A leucine on a helix of the target, the delta subunit of methyl-viologen-reducing hydrogenase from Moorella, sits amid a cluster of greasy side chains from a 76-residue minibinder. Arginines line the same helix, and a nearby target strand pairs with a strand of the binder. All structures and outcomes here are computed predictions, and none has been tested in an experiment.

Target sequence: MTNSQEQIIAFCCRHSARRAADRAALEGLALPGAVRLVNVPCSGRISMELILKALEDGAPGVLVLGCHPGACHHLYGSDRARERVTAVRQRLQEAGLNPARVAFASLGPDNAADLTRLLADFVESSWVLTPLASEP

Starting binder: QHHRRRRYRAELGDLYLEIELEFDDDGNAMAEAAVYDAETGRRVSPIMIDPFDSEDEAYDYLDYLEEEFGLRLREL

Each mutant is made from, and compared with, the best design so far, called the parent.

## L12H

Problem: Binder L12, on the first strand, rests against that leucine, target L26. After L12H, how well does this binder bind?

Solution: Probably better than before, the prediction says. Histidine keeps the packing and adds a hydrogen bond to the L26 backbone, a likely source of the gain. Binder P51 also picks up a backbone hydrogen bond to target R14. This mutant becomes the parent.

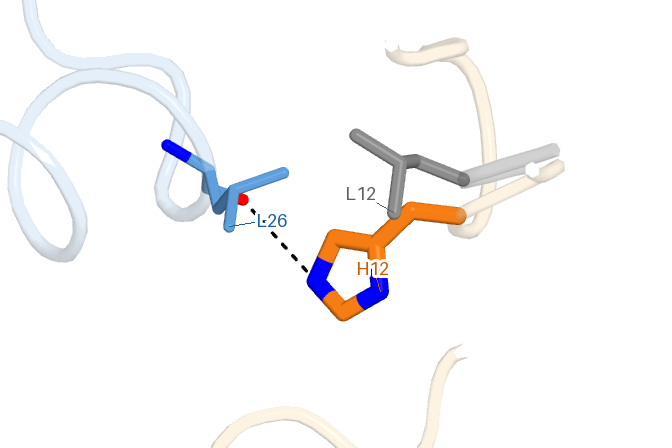
L12H beside target L26, with the old side chain gray, the new one orange and the target blue. Dashes in these pictures mark polar contacts in a single prediction; only those that persist from model to model count as bonds in the text.

## H12G

Problem: Binder H12 both touches and hydrogen-bonds to target L26. Does H12G improve recognition of the target?

Solution: No, predicted recognition is far worse, and the binder cannot be placed reliably. Glycine has no side chain to make either contact, and may also loosen the strand.

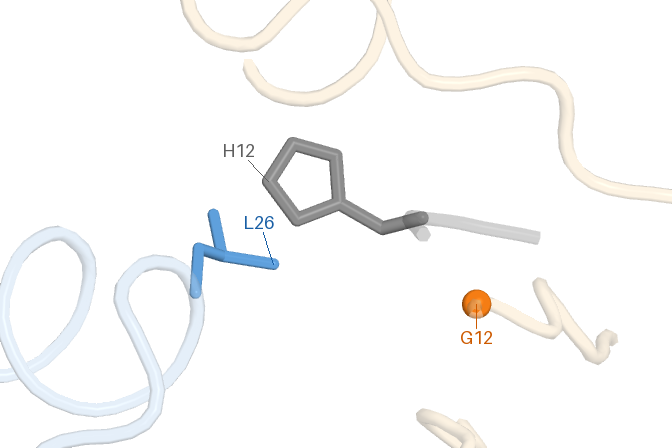
H12G next to target L26.

## I49V/S54T

Problem: Binder I49, on the fourth strand, packs against target R36 and V38 while its backbone pairs with L37 and N39. Binder S54, in a loop, has no steady contact. Does I49V/S54T gain or lose affinity?

Solution: Neither; predicted affinity is about the same, and the parent stays. Valine, branched like isoleucine, preserves the packing and pairing, though an extra backbone bond to N39 goes. T54 remains uninvolved, and binder E32 gains a salt bridge to target R36.

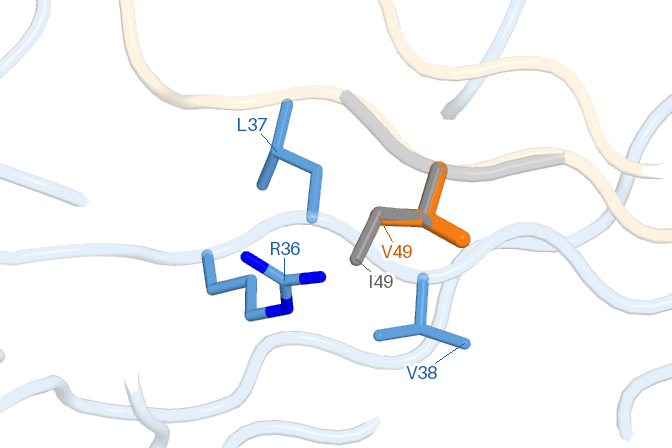
I49V with target R36, L37 and V38.

## M48F

Problem: Binder M48, also on the fourth strand, nestles against target A21, A25 and L37. Does M48F damage binding?

Solution: It doesn't; modelled binding holds steady. Phenylalanine keeps those partners and reaches target R18. The binder's neighboring loop gains contacts with target G33 and V35, while binder P51 loses its bond to target R14. The patch seems to accept either large hydrophobic residue, and M48 is retained.

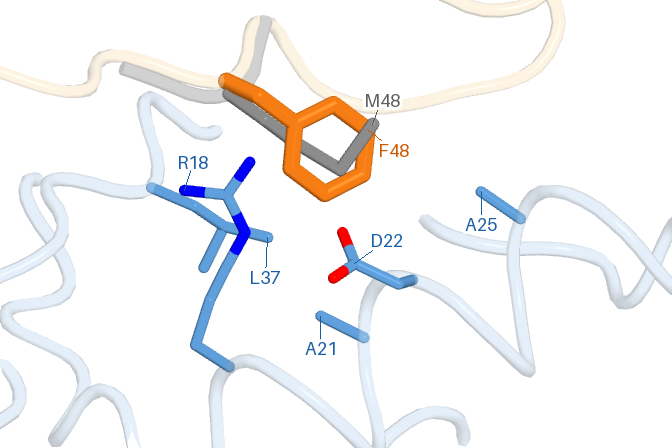
M48F among target R18, A21, D22, A25 and L37.

## P46M

Problem: Binder P46, in the loop before the fourth strand, lies against target L31 and L37. Does P46M weaken the interaction?

Solution: Yes, the predicted interaction is much weaker, with no trustworthy bound arrangement. Methionine is hydrophobic too, so what it lacks is probably proline's compact shape or its restraint on the backbone.

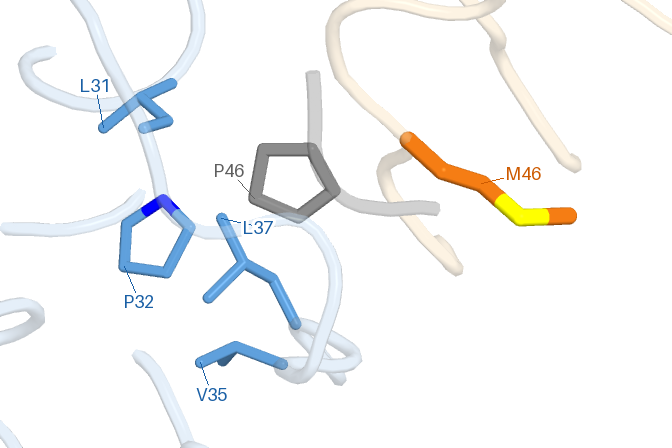
P46M laid onto the parent's pose, with target L31, P32, V35 and L37.

## V35I

Problem: Binder V35, on the third strand, touches target A25. How well does the binder hold on after V35I?

Solution: Probably less well than before, and the prediction leaves its position uncertain. Isoleucine adds just one carbon, which suggests there is little spare room against the target helix.

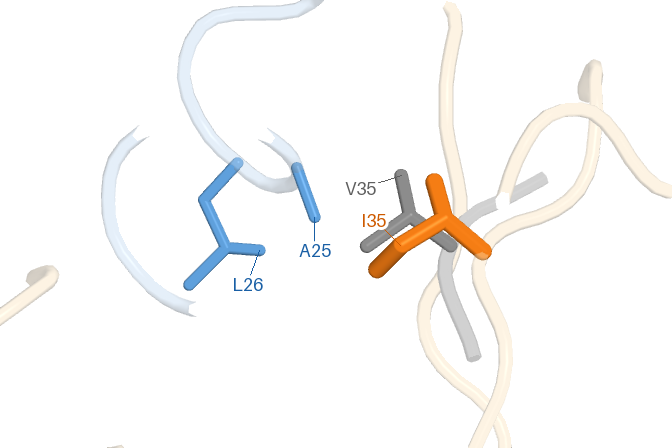
V35I facing target A25 and L26.

## H12F/S45D

Problem: Binder H12 packs and hydrogen-bonds at target L26, while binder S45, in a loop, grazes target A25 and L31. Does H12F/S45D improve recognition?

Solution: No, computed recognition falls sharply, and no convincing complex emerges. Phenylalanine cannot make histidine's hydrogen bond, and aspartate brings a charge near nonpolar side chains. Either or both could be responsible.

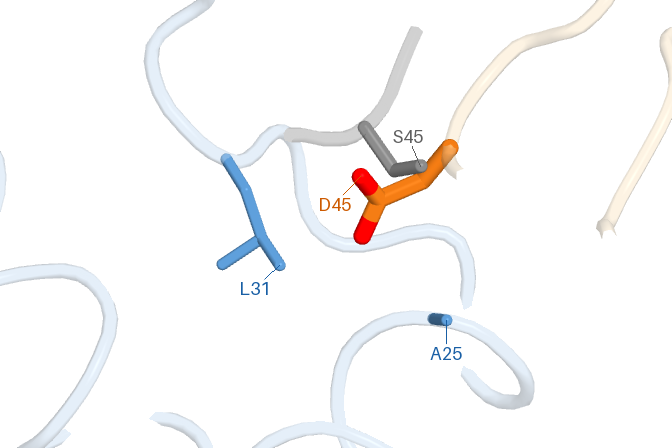
S45D near target A25 and L31.

## D50N

Problem: Binder D50, on the fourth strand, forms a salt bridge with target R18 and both touches and hydrogen-bonds to N39. Does D50N gain or lose affinity compared with the parent?

Solution: It gains predicted affinity and becomes the parent. Asparagine gives up the salt bridge but keeps both N39 contacts. Binder Y64 now packs against target R19 and D22 and hydrogen-bonds to D22, while binder P51 and Y61 lose their bonds to target R14 and R18. Removing the charge may let the binder's helix settle more favorably.

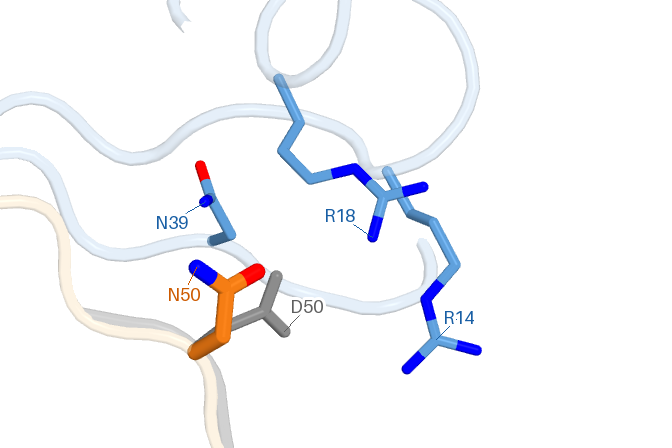
D50N with target R14, R18 and N39.

## L71H

Problem: Binder L71, in a loop after the helix, leans on target L26. Does L71H damage binding?

Solution: It does; predicted binding suffers badly, leaving no dependable pose. Histidine suits binder position 12, where it finds a hydrogen bond, but this side of L26 probably needs a nonpolar partner.

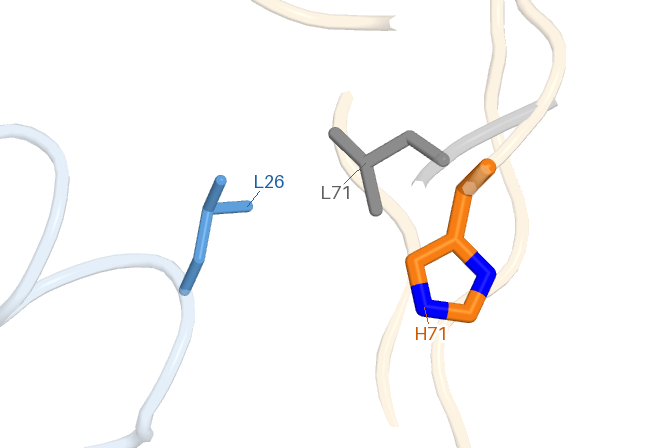
L71H beside target L26.

## I49Y

Problem: The side chain of binder I49 spans target R36 and V38. Does I49Y weaken the interaction?

Solution: Yes, the modelled interaction weakens. Tyrosine keeps the backbone pairing and the R36 contact but loses V38. Its long, flat ring apparently fits this spot less well than a compact, branched side chain.

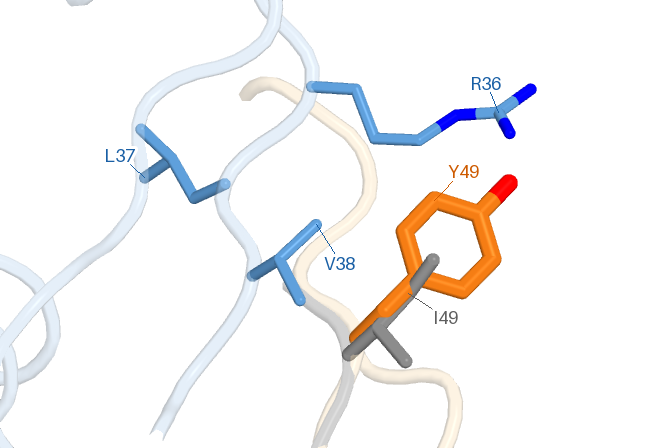
I49Y against target R36, L37 and V38.

## I49R/E57K

Problem: Binder I49 packs against target R36 and V38, and E57, on the binder's helix, only brushes target R14. After I49R/E57K, how well does this binder bind?

Solution: It is predicted to bind far less well, with no clear docking position. Both substitutions put positive charge near target arginines, so repulsion is plausible, though their effects cannot be separated.

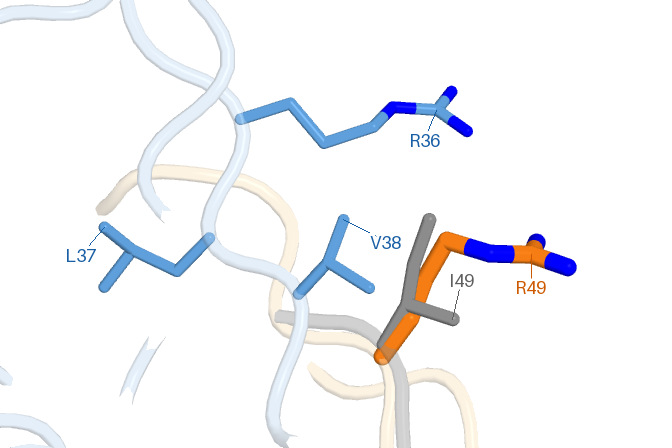
I49R with target R36, L37 and V38.

## L15Y

Problem: Binder L15, on the second strand, skims target A25, L26, E27 and G28. Does L15Y confer better recognition?

Solution: No, predicted recognition is much poorer. Tyrosine packs against target G28, just past the helix. The ring may crowd that corner, but the contacts alone don't explain so large a loss.

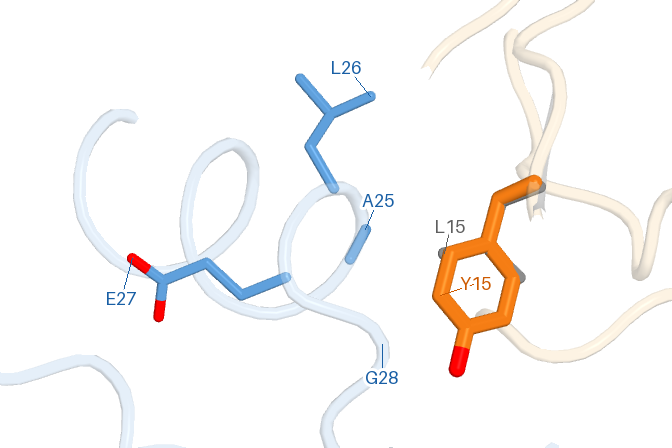
L15Y alongside target A25, L26, E27 and G28.

## V44T/E68D

Problem: Binder V44, in a loop, lightly touches target L29 and L31. E68, on the binder's helix, forms salt bridges with target R19 and R23. Does V44T/E68D gain or lose affinity?

Solution: It gains predicted affinity, and both substitutions pass into the new parent. T44 makes the same light contacts, the shorter D68 bridges only to R19, and binder L65 no longer packs against target D22. These changes offer no clear reason for the gain, and neither substitution can take sole credit.

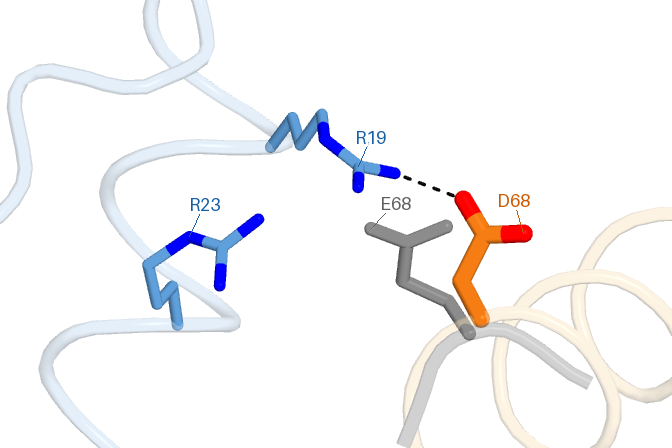
E68D with target R19 and R23.

## I49V

Problem: Binder I49 still lies across target R36 and V38. Does I49V on its own damage binding?

Solution: It doesn't; computed binding is stable, and the parent keeps I49. Valine again preserves the packing and backbone pairing, and binder E32 again bridges to target R36. Isoleucine's extra carbon appears dispensable.

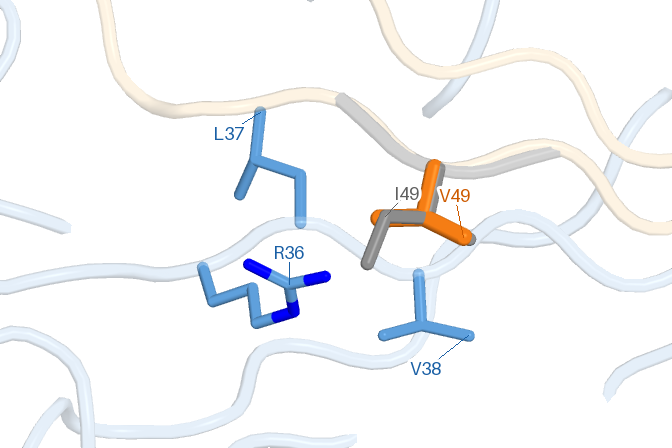
I49V facing target R36, L37 and V38.

## P51L

Problem: Binder P51, on the fourth strand, makes only glancing contact with target R14 and N39. Does P51L weaken the interaction?

Solution: No, the predicted interaction is essentially unaffected. Leucine packs against target V38 and, having the backbone NH that proline lacks, pairs with N39. Binder M48 reaches target A21, and binder D53 and E57 form salt bridges with target R45 and R14. Binder N50 loses its hydrogen bond to target N39, perhaps offsetting these additions. The parent is unchanged.

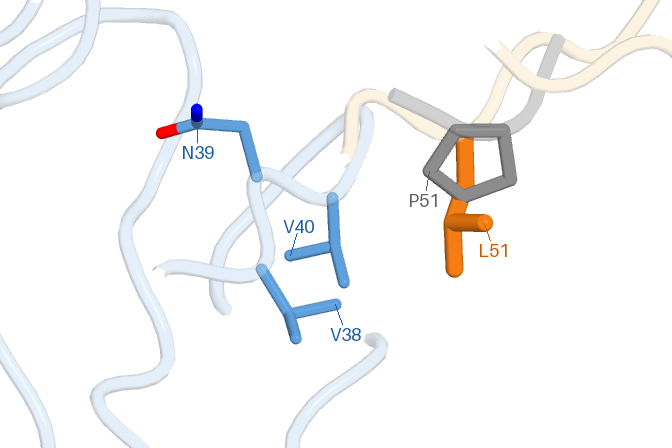
P51L beside target V38, N39 and V40.

## I49G

Problem: Binder I49 meets target R36 and V38 with its side chain, and L37 and N39 with its backbone. How well does the binder bind after I49G?

Solution: Far less well, according to the prediction. The packing and pairing both vanish, and the glycine backbone bonds to target R18 instead. Binder I47 and S45 let go of target L37 and A25, while binder N50 and Y61 find contacts with target R18 and D22. A side chain at position 49 probably helps hold the strand in register.

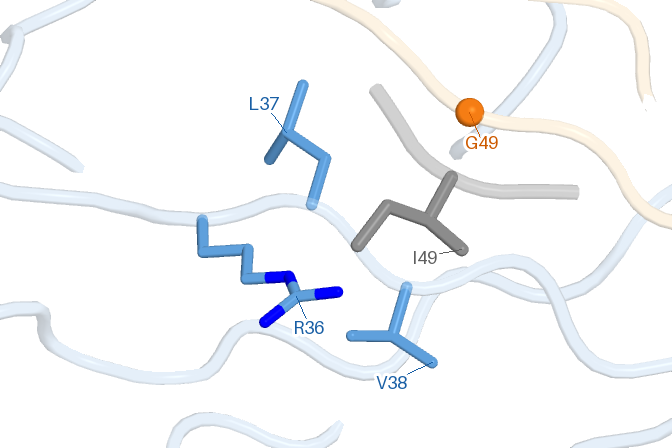
I49G with target R36, L37 and V38.

## P46L

Problem: Binder P46 sits against target L31 and L37. Does P46L improve recognition?

Solution: No, predicted recognition drops steeply. Yet leucine keeps both partners and adds target P32, V35 and L119, and binder P51 packs against target V38, so the contacts don't account for the drop. Together with P46M, this suggests that the loop depends on proline's shape and rigidity.

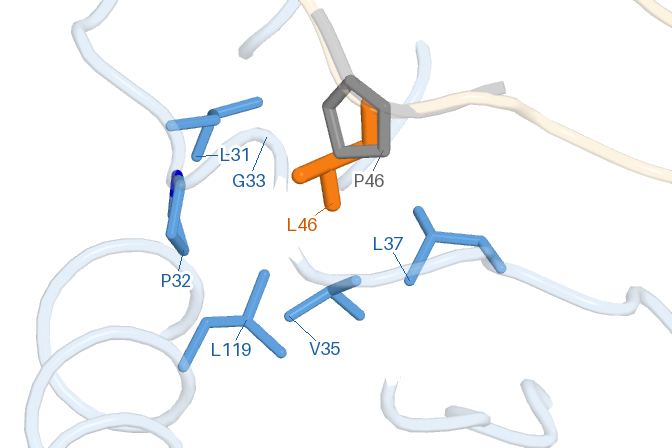
P46L among target L31, P32, G33, V35, L37 and L119.

## What this target wants

The best design overall carries L12H/V44T/D50N/E68D. It is predicted to bind far better than the starting design, with a confidently modelled interface.

Final binder: QHHRRRRYRAEHGDLYLEIELEFDDDGNAMAEAAVYDAETGRRTSPIMINPFDSEDEAYDYLDYLEEDFGLRLREL

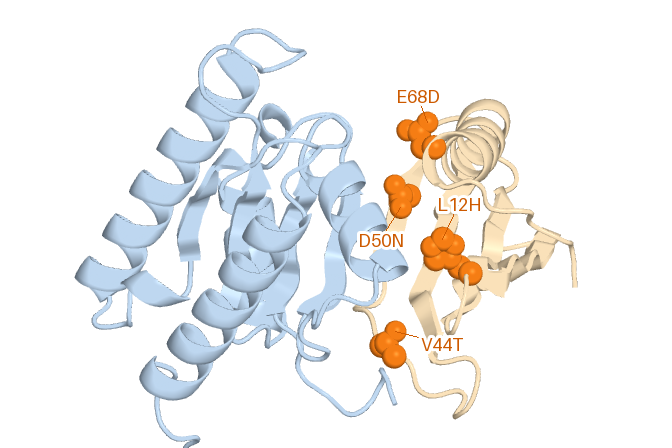
The final complex, with the target pale blue, the binder pale orange and the side chains that differ from the start as orange spheres.

The predictions favor a binder that pairs its backbone with target L37 and N39 through positions 47 and 49. Binder position 49 does best with isoleucine or valine, worse with tyrosine and far worse with glycine. Around it, the preferences are proline at 46, methionine or phenylalanine at 48, and asparagine over aspartate at 50, while 51 accepts proline or leucine.

At target A25 and L26, the predictions favor a close, mostly nonpolar fit from binder V35, F69 and L71, with H12 adding a hydrogen bond to the target backbone. On the binder's helix, Y61, Y64 and D68 meet target R18, D22 and R19, although the benefit of D68 is seen only together with T44.

They argue against extra bulk at binder positions 15 and 35, glycine at 12, histidine at 71, longer hydrophobic residues at 46 and, more tentatively, positive charges facing the target's arginines. Extra contacts alone are a poor guide: P46L adds them and loses predicted affinity, while D50N surrenders a salt bridge and comes out ahead.